Tuning a minibinder against a CULT domain

A tryptophan set in a strand, with further tryptophans around it, was the most distinctive residue of this site. The target was a CULT domain-containing protein from a Deltaproteobacteria bacterium, and the binder was a 63-residue minibinder. Nobody measured binding: every structure and outcome here came from computation.

Target sequence: MLREDAQQAGGATRADADPVWRCASCGAEVARARDRIPLDGAATRAFVNPEGIEYVVAGFSEAAGCSEVSDPSPYWSWFPGCSWQVSLCRSCSAHLGWRFSGAARFYGLIVDRLTAP

Starting binder: MRRRKIYIDVDGREMILDAEDLLPGPITVEQLVENIVRFLRRKTRGKPLIVEVDEEGNIYIRN

Predicted structure:
């Protein structure tokens, strides 16, 4: 026997059914959760830059809340075959990561500079 | 361990960036700044930019 009148929490209409990652500095929308992509088959990858600064990076196919401040650099980066550009929060200019282009096109965003949905 | 700032004030947009934090590969801060300046010159349609470096190594880019 099917029970049809399951108790409804009136909040099943969360208008935020499209969860977004936000800038941790200012709260602006940066990227949609649905645009999250794996990096080399993993949810995140860790990197250390030449100055010894560590990043945990999540991949996104799109990040409308970012803007770039540099041209694609042809120098080798953490992702072989890709040029990179510095990506900032479009609203507050906090450094959020990089846009990669060339062999692949994606954003590598620094997880601890974002607020997960 | 010197942390240098890049101050950008171009066409009414102001940004303050930590130079060493921006490096995703084996390049220098000087190479990064040259790339940023080329980008900004293109975005301002070739208008002159003033680029200065202070005694502490901070970089200022403005028009």
């Amino acid at each position: 026997m099917l029970r049809e009148d399951a108790q409804q929490a009136g909040g099943a209409t969360r208008a935020d059914a499209d969860p977004v990652w936000r800038c941790a500095s200012c709260g602006a929308e940066v990227a949609r959760a649905r645009d999250r992509i794996p990096l080399d088959g993993a949810a995140t990858r860790a990197f250390v830059n030449p100055e010894g600064i560590e990043y945990v990076v999540a991949g996104f196919s799109e990040a409308a809340g970012c803007s770039e401040v540099s041209d694609p650099s042809p120098y080798w980066s953490w992702f072989p075959g890709c040029s990179w550009q510095v990506s900032l929060c479009r609203s507050c200019s906090a450094h959020l990561g990089w846009r990669f282009s060339g062999a692949a096109r994606f954003y590598g965003l620094i997880v601890d500079r974002l607020t997960a949905p | 361990m010197r942390r240098r700032k890049i101050y950008i004030d171009v066409d009414g947009r102001e940004m303050i960036l930590d130079a060493e934090d921006l490096l995703p590969g084996p390049i220098t801060v000087e190479q990064l700044v040259e790339n940023i300046v080329r980008f900004l010159r293109r975005k301002t349609r070739g208008k002159p930019l003033i680029v200065e470096v202070d005694e502490e190594g901070n970089i200022y880019i403005r028009n």

The binder laid a loop against the target's Trp78, Trp84 and Trp98, with a strand and its first helix making contacts nearby. Each design introduced swaps into the best design so far, initially the starting binder, and was compared with it.

Design 1. With I36L, the binder was predicted to hold the target about as firmly. In the first helix, Ile36 had only grazed the target's Val69 and Ser70, and leucine grazed Val69 alone. Binder Met15 also lost its contact with Val69. Either greasy side chain apparently served at this marginal position, and isoleucine stayed.

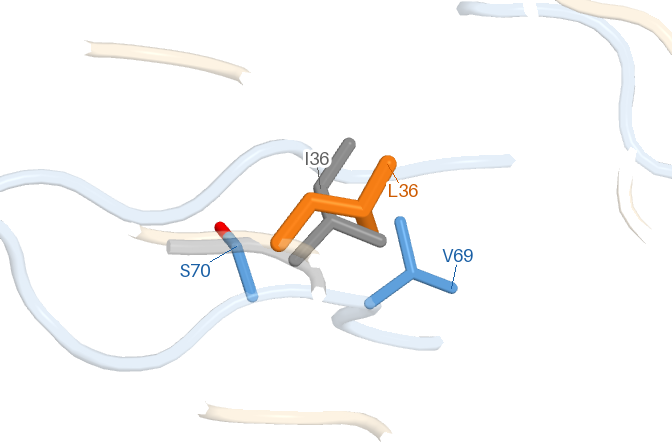
I36L beside target Val69 and Ser70, with the old side chain gray, the new one orange and target residues blue, as in all close-ups. In every panel, a dashed line is a polar contact in that particular model; a bond that most other predictions lack is treated as absent in the text.

Design 2. L22I+I27M seemed to diminish predicted affinity. Both loop positions kept their partners: residue 22 lay against the target's Val86 and His95 with a backbone hydrogen bond to Trp98, and residue 27 against Tyr75 and Trp84. The contacts therefore did not explain the loss, and neither swap was kept.

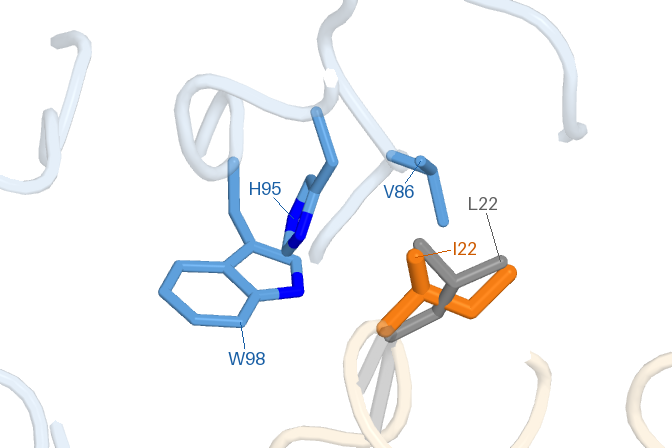
L22I with target Val86, His95 and Trp98.

Design 3. For D21I+L23M, the computed binding verdict was strongly unfavorable. In the binder's loop, Asp21 had hydrogen-bonded to the target's Tyr55 and His95 and formed a salt bridge with Arg113, while the Leu23 backbone bonded to Asn49. The variant could not be placed reliably. Losing the carboxylate was a plausible cause, though the swaps were not separated.

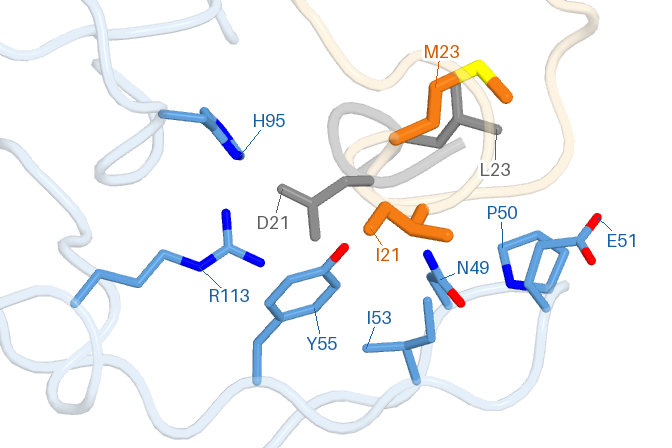
D21I+L23M near target Asn49, Tyr55, His95 and Arg113.

Design 4. M15R+N35E strengthened predicted binding. On the binder's second strand, Arg15 kept methionine's contact with the target's Ser93 but lost Val69. In the helix, Asn35 had hydrogen-bonded to the backbone of the target's Asp71, whereas Glu35 merely brushed Tyr75. These thinner contacts did not account for the gain, but the pair became part of the best design so far.

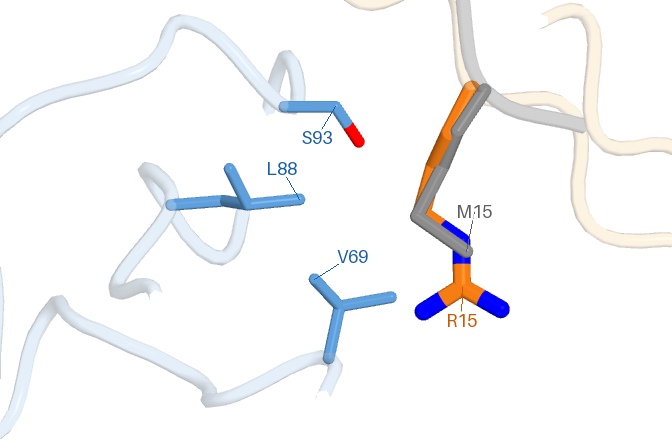
M15R with target Val69, Leu88 and Ser93.

Design 5. The modelled outcome of L22D+F39K for target engagement was a large loss. Binder Leu22 had rested on the target's Val86 and His95, and helix residue Phe39 on Val69, Ser70 and Asp71. No dependable binding geometry emerged. Charges probably suited these packing positions poorly, although either swap could have been responsible.

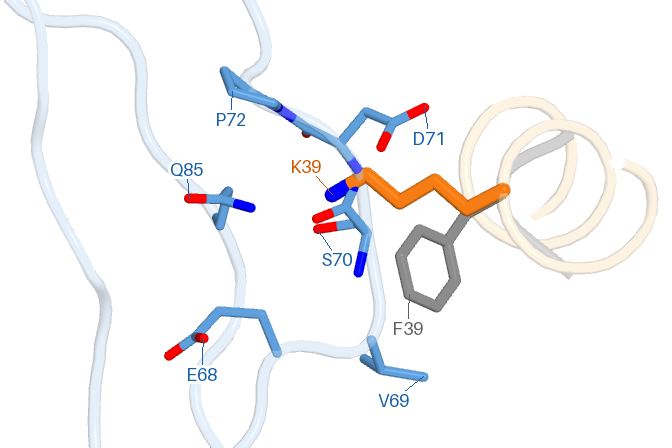
F39K, laid onto the earlier design's pose, near target Glu68 through Pro72 and Gln85.

Design 6. With E14D+F39V, the binder was predicted to hold the target far less firmly. Strand residue Glu14 had skimmed the target's Ser93, and the shorter aspartate made no lasting contact. Val39 still met the target's Ser70 and Asp71 but no longer Val69. The smaller side chain may have left a gap, though the shortening at 14 could also have mattered.

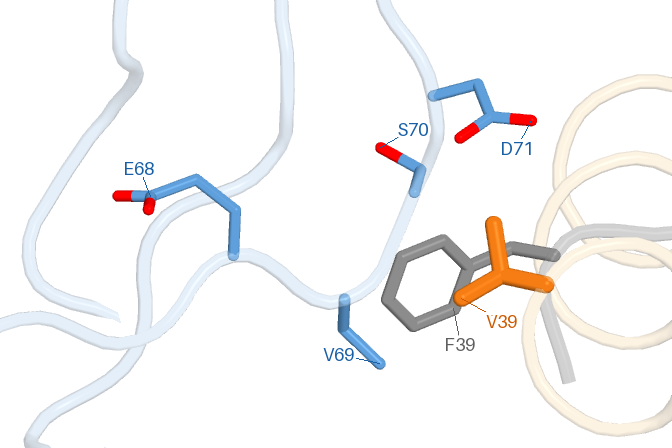
F39V beside target Glu68, Val69, Ser70 and Asp71.

Design 7. L22Y+E35D seemed to diminish predicted affinity sharply. The binder's placement became uncertain, so its new contacts could not be read. Glu35 had contributed only a faint touch on the target's Tyr75, which made the well-packed Leu22 the likelier source of trouble. Its space beside the target's Val86 and His95 may fit leucine's particular shape.

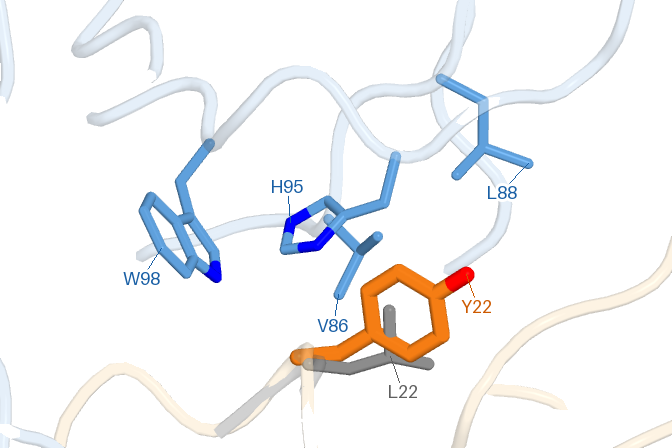
L22Y near target Val86, Leu88, His95 and Trp98.

Design 8. For I16Y+D21N, the computed verdict on binding was strongly unfavorable. Strand position 16 had no consistent target contact before or after. Asn21 retained only a backbone bond to the target's Tyr55, losing the side-chain hydrogen bonds, His95 and the Arg113 salt bridge. Asparagine is aspartate's size but neutral, so charge probably mattered, although Tyr16 might have disturbed the binder itself.

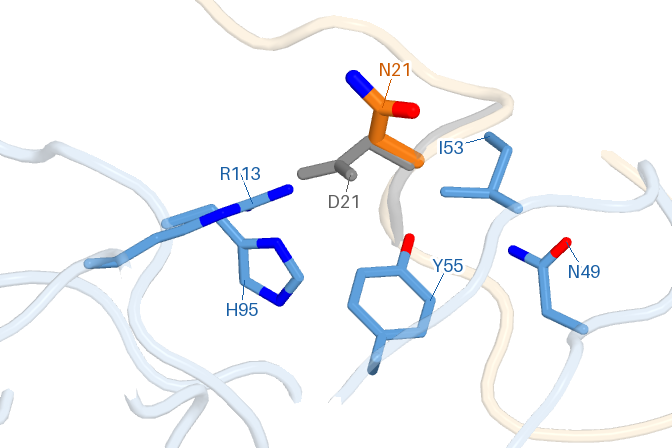
D21N with target Tyr55, His95 and Arg113.

Design 9. R3N+F39W weakened predicted binding. Near the binder's N-terminus, Arg3 had leaned on the target's Ile53, a contact asparagine lost. Trp39 covered the same target residues as phenylalanine and added Glu68, while binder Arg15 picked up Val69. The larger ring either fitted less well or failed to offset the change at 3.

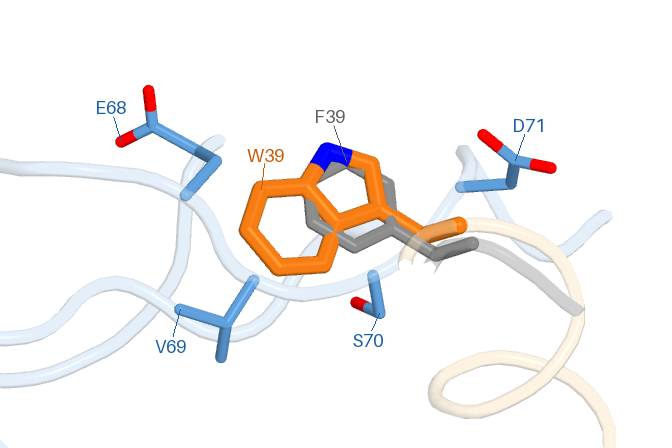
F39W against target Glu68, Val69, Ser70 and Asp71.

Design 10. The expected outcome of R13K+L23I for target engagement was essentially no change. Strand residue Arg13 had hydrogen-bonded to the backbone of the target's Arg90, which lysine only approached. Ile23 kept the backbone bond to the target's Asn49 and added packing on Pro50. The effects may have been small or may have cancelled, and the pair was not carried forward.

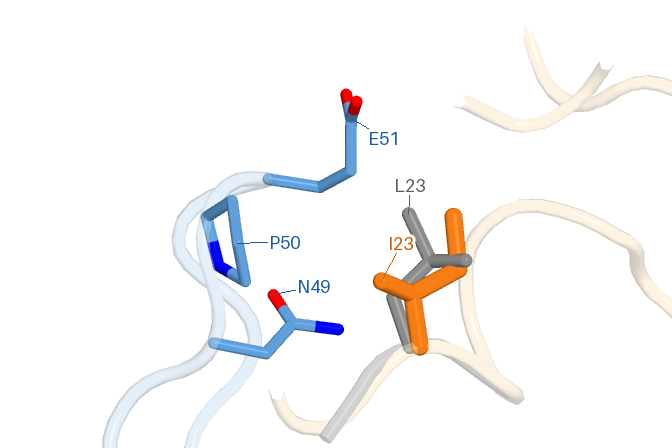
L23I beside target Asn49, Pro50 and Glu51.

Design 11. With P26K+P48E, the binder was predicted to hold the target more firmly. Loop residue Lys26 packed on the target's Trp76, as proline had, and added a hydrogen bond between the two backbones. Proline lacks an amide hydrogen, so replacing it may have supplied a donor. Binder Gln31 also settled against the target's Tyr75. Loop position 48 stayed off the interface, but an indirect contribution remained possible. Both swaps joined the best design so far.

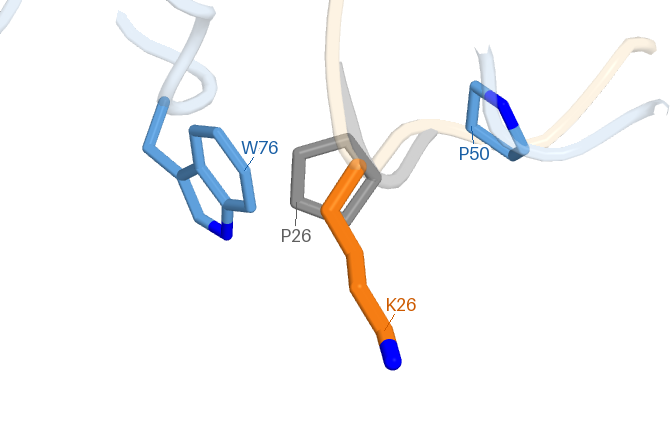
P26K with target Pro50 and Trp76.

Design 12. P24M+K26W seemed to diminish predicted affinity. Binder Pro24 had nestled among the target's Trp78, Trp84 and Trp98, bonding backbone to backbone with Trp78. Methionine reached Ser77 and Phe100 too, but lost that bond. Binder Trp26 added packing on the target's Pro50, while Glu35 came close to the target's like-charged Asp71. The extra bulk may have displaced the loop.

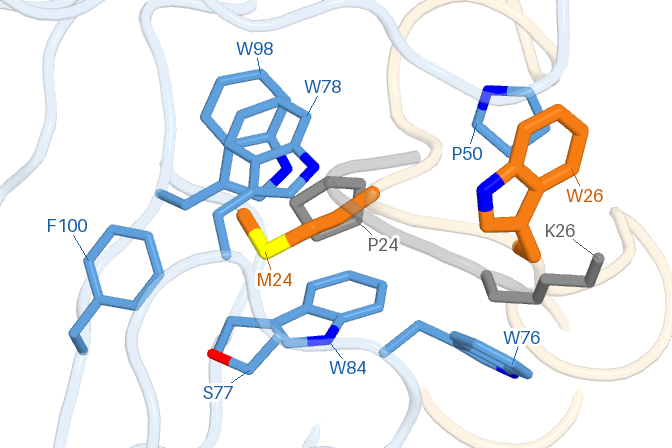
P24M+K26W among target Pro50, Trp76, Trp78, Trp84, Trp98 and Phe100.

Design 13. For K26Y+I27N, the computed binding verdict was unfavorable. Tyr26 preserved the packing and backbone bond with the target's Trp76, and Asn27 still lay against Tyr75 and Trp84. A polar amide probably suited those rings less than isoleucine did, though neither swap was isolated. Binder Glu35 again sat near the target's Asp71.

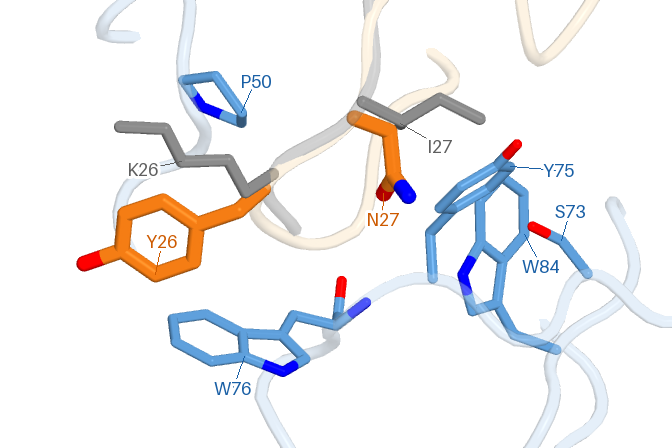
K26Y+I27N near target Tyr75, Trp76 and Trp84.

Design 14. E35F strengthened predicted binding. Glutamate had scarcely reached the target's Ser73 and Tyr75. Phenylalanine lay along the whole target loop from Asp71 through Pro72, Ser73 and Pro74 to Tyr75, and its backbone bonded to that of Asp71. Binder Ile36 also closed on the target's Ser70. A broad, uncharged ring appeared to suit this proline-rich surface, and the result became the best design so far.

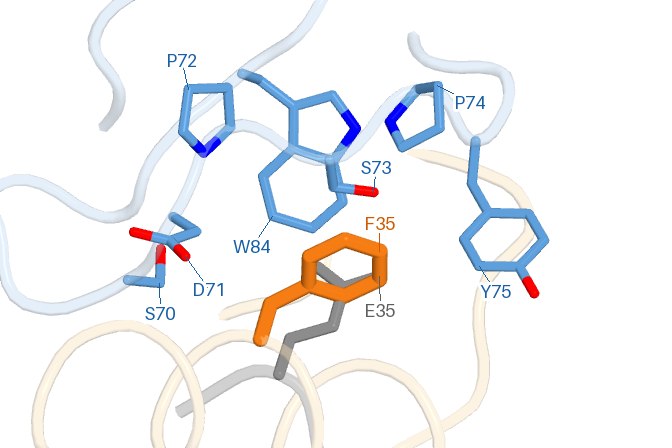
E35F along target Ser70 through Tyr75, with Trp84.

Design 15. The modelled outcome of D21L for target engagement was a large loss. Leucine touched the target's Ile53 and kept the backbone bond to Tyr55, but gave up the rest of the polar network with Tyr55, His95 and Arg113. This lone swap supported the inference from the isoleucine and asparagine variants that position 21 needed its carboxylate.

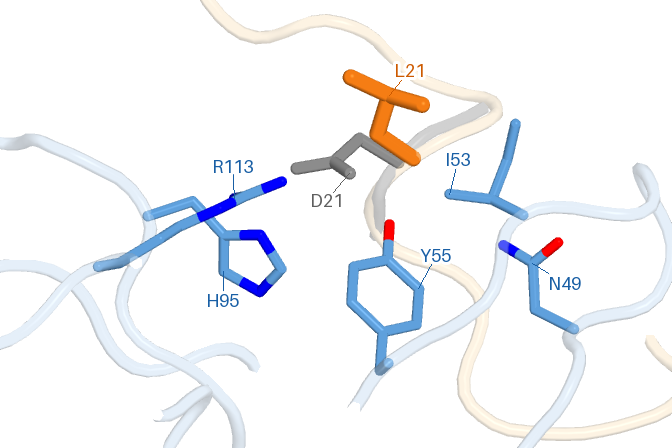
D21L with target Ile53, Tyr55, His95 and Arg113.

Design 16. With L23Y+Q31D, the binder was predicted to hold the target far less firmly. Tyr23 added packing on the target's Glu51 and Trp84 and a hydrogen bond to Glu51, but helix residue Asp31 largely lost glutamine's contact with the target's Tyr75. The backbone-to-backbone bonds from binder Pro24 and Lys26 to target Trp78 and Trp76 no longer held as before, suggesting that one or both swaps had shifted the loop.

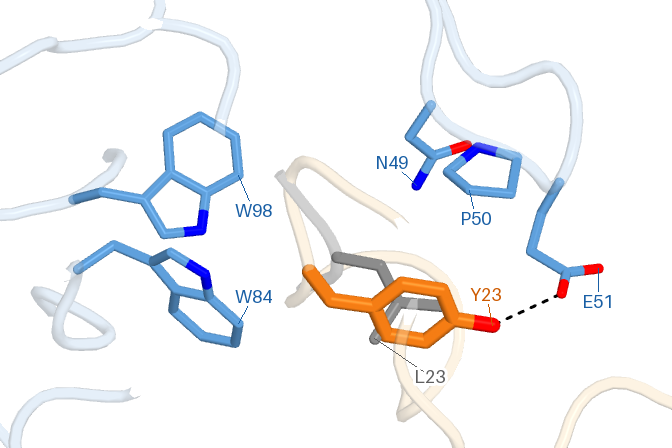
L23Y near target Asn49, Pro50, Glu51, Trp84 and Trp98.

Design 17. P24I seemed to diminish predicted affinity. Like methionine, isoleucine filled the target's tryptophan pocket and reached Phe100, yet lost the backbone bond to Trp78. Binder Lys26 also lost its bond to the target's Trp76, and Gln31 its packing on Tyr75. Proline's rigid ring probably held the loop in a shape that allowed these contacts.

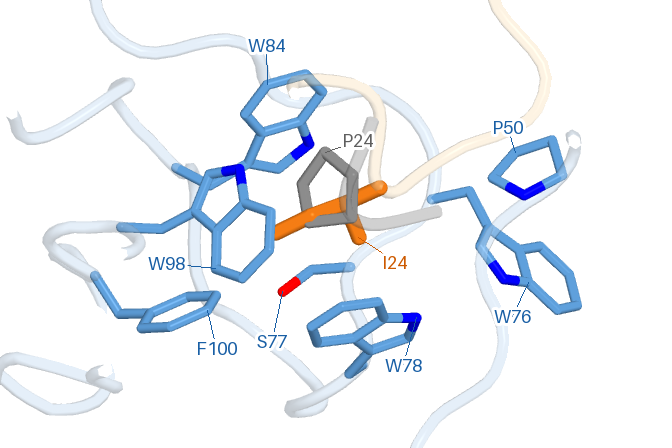
P24I among target Trp76, Trp78, Trp84, Trp98 and Phe100.

The overall best was design 14, which differed from the start by M15R+P26K+N35F+P48E. It was predicted to bind far better than the starting binder, with a confidently modelled interface.

Final binder: MRRRKIYIDVDGRERILDAEDLLPGKITVEQLVEFIVRFLRRKTRGKELIVEVDEEGNIYIRN

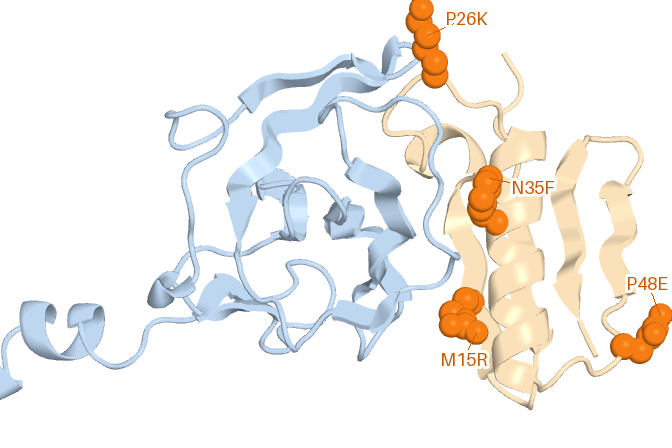
The whole final complex, with the target pale blue, the binder pale orange and side chains that differ from the start as orange spheres.

For this target, the predictions favored a precisely shaped binder loop. Its clearest needs were aspartate at 21, facing the target's Tyr55, His95 and Arg113, and proline at 24, among Trp78, Trp84 and Trp98. Paired swaps also pointed to leucine at 22 against the target's Val86 and His95, isoleucine at 27 against Tyr75 and Trp84, and lysine at 26, whose backbone could bond to Trp76. In the helix, they favored phenylalanine at 35 and, less certainly, at 39, together covering the target from Glu68 to Tyr75. Things to avoid were neutralizing position 21, replacing Pro24 with a larger hydrophobic residue and, more tentatively, putting charge at 22 or 39. Added side-chain contacts did not pay off in the models when the loop's backbone bonds were lost.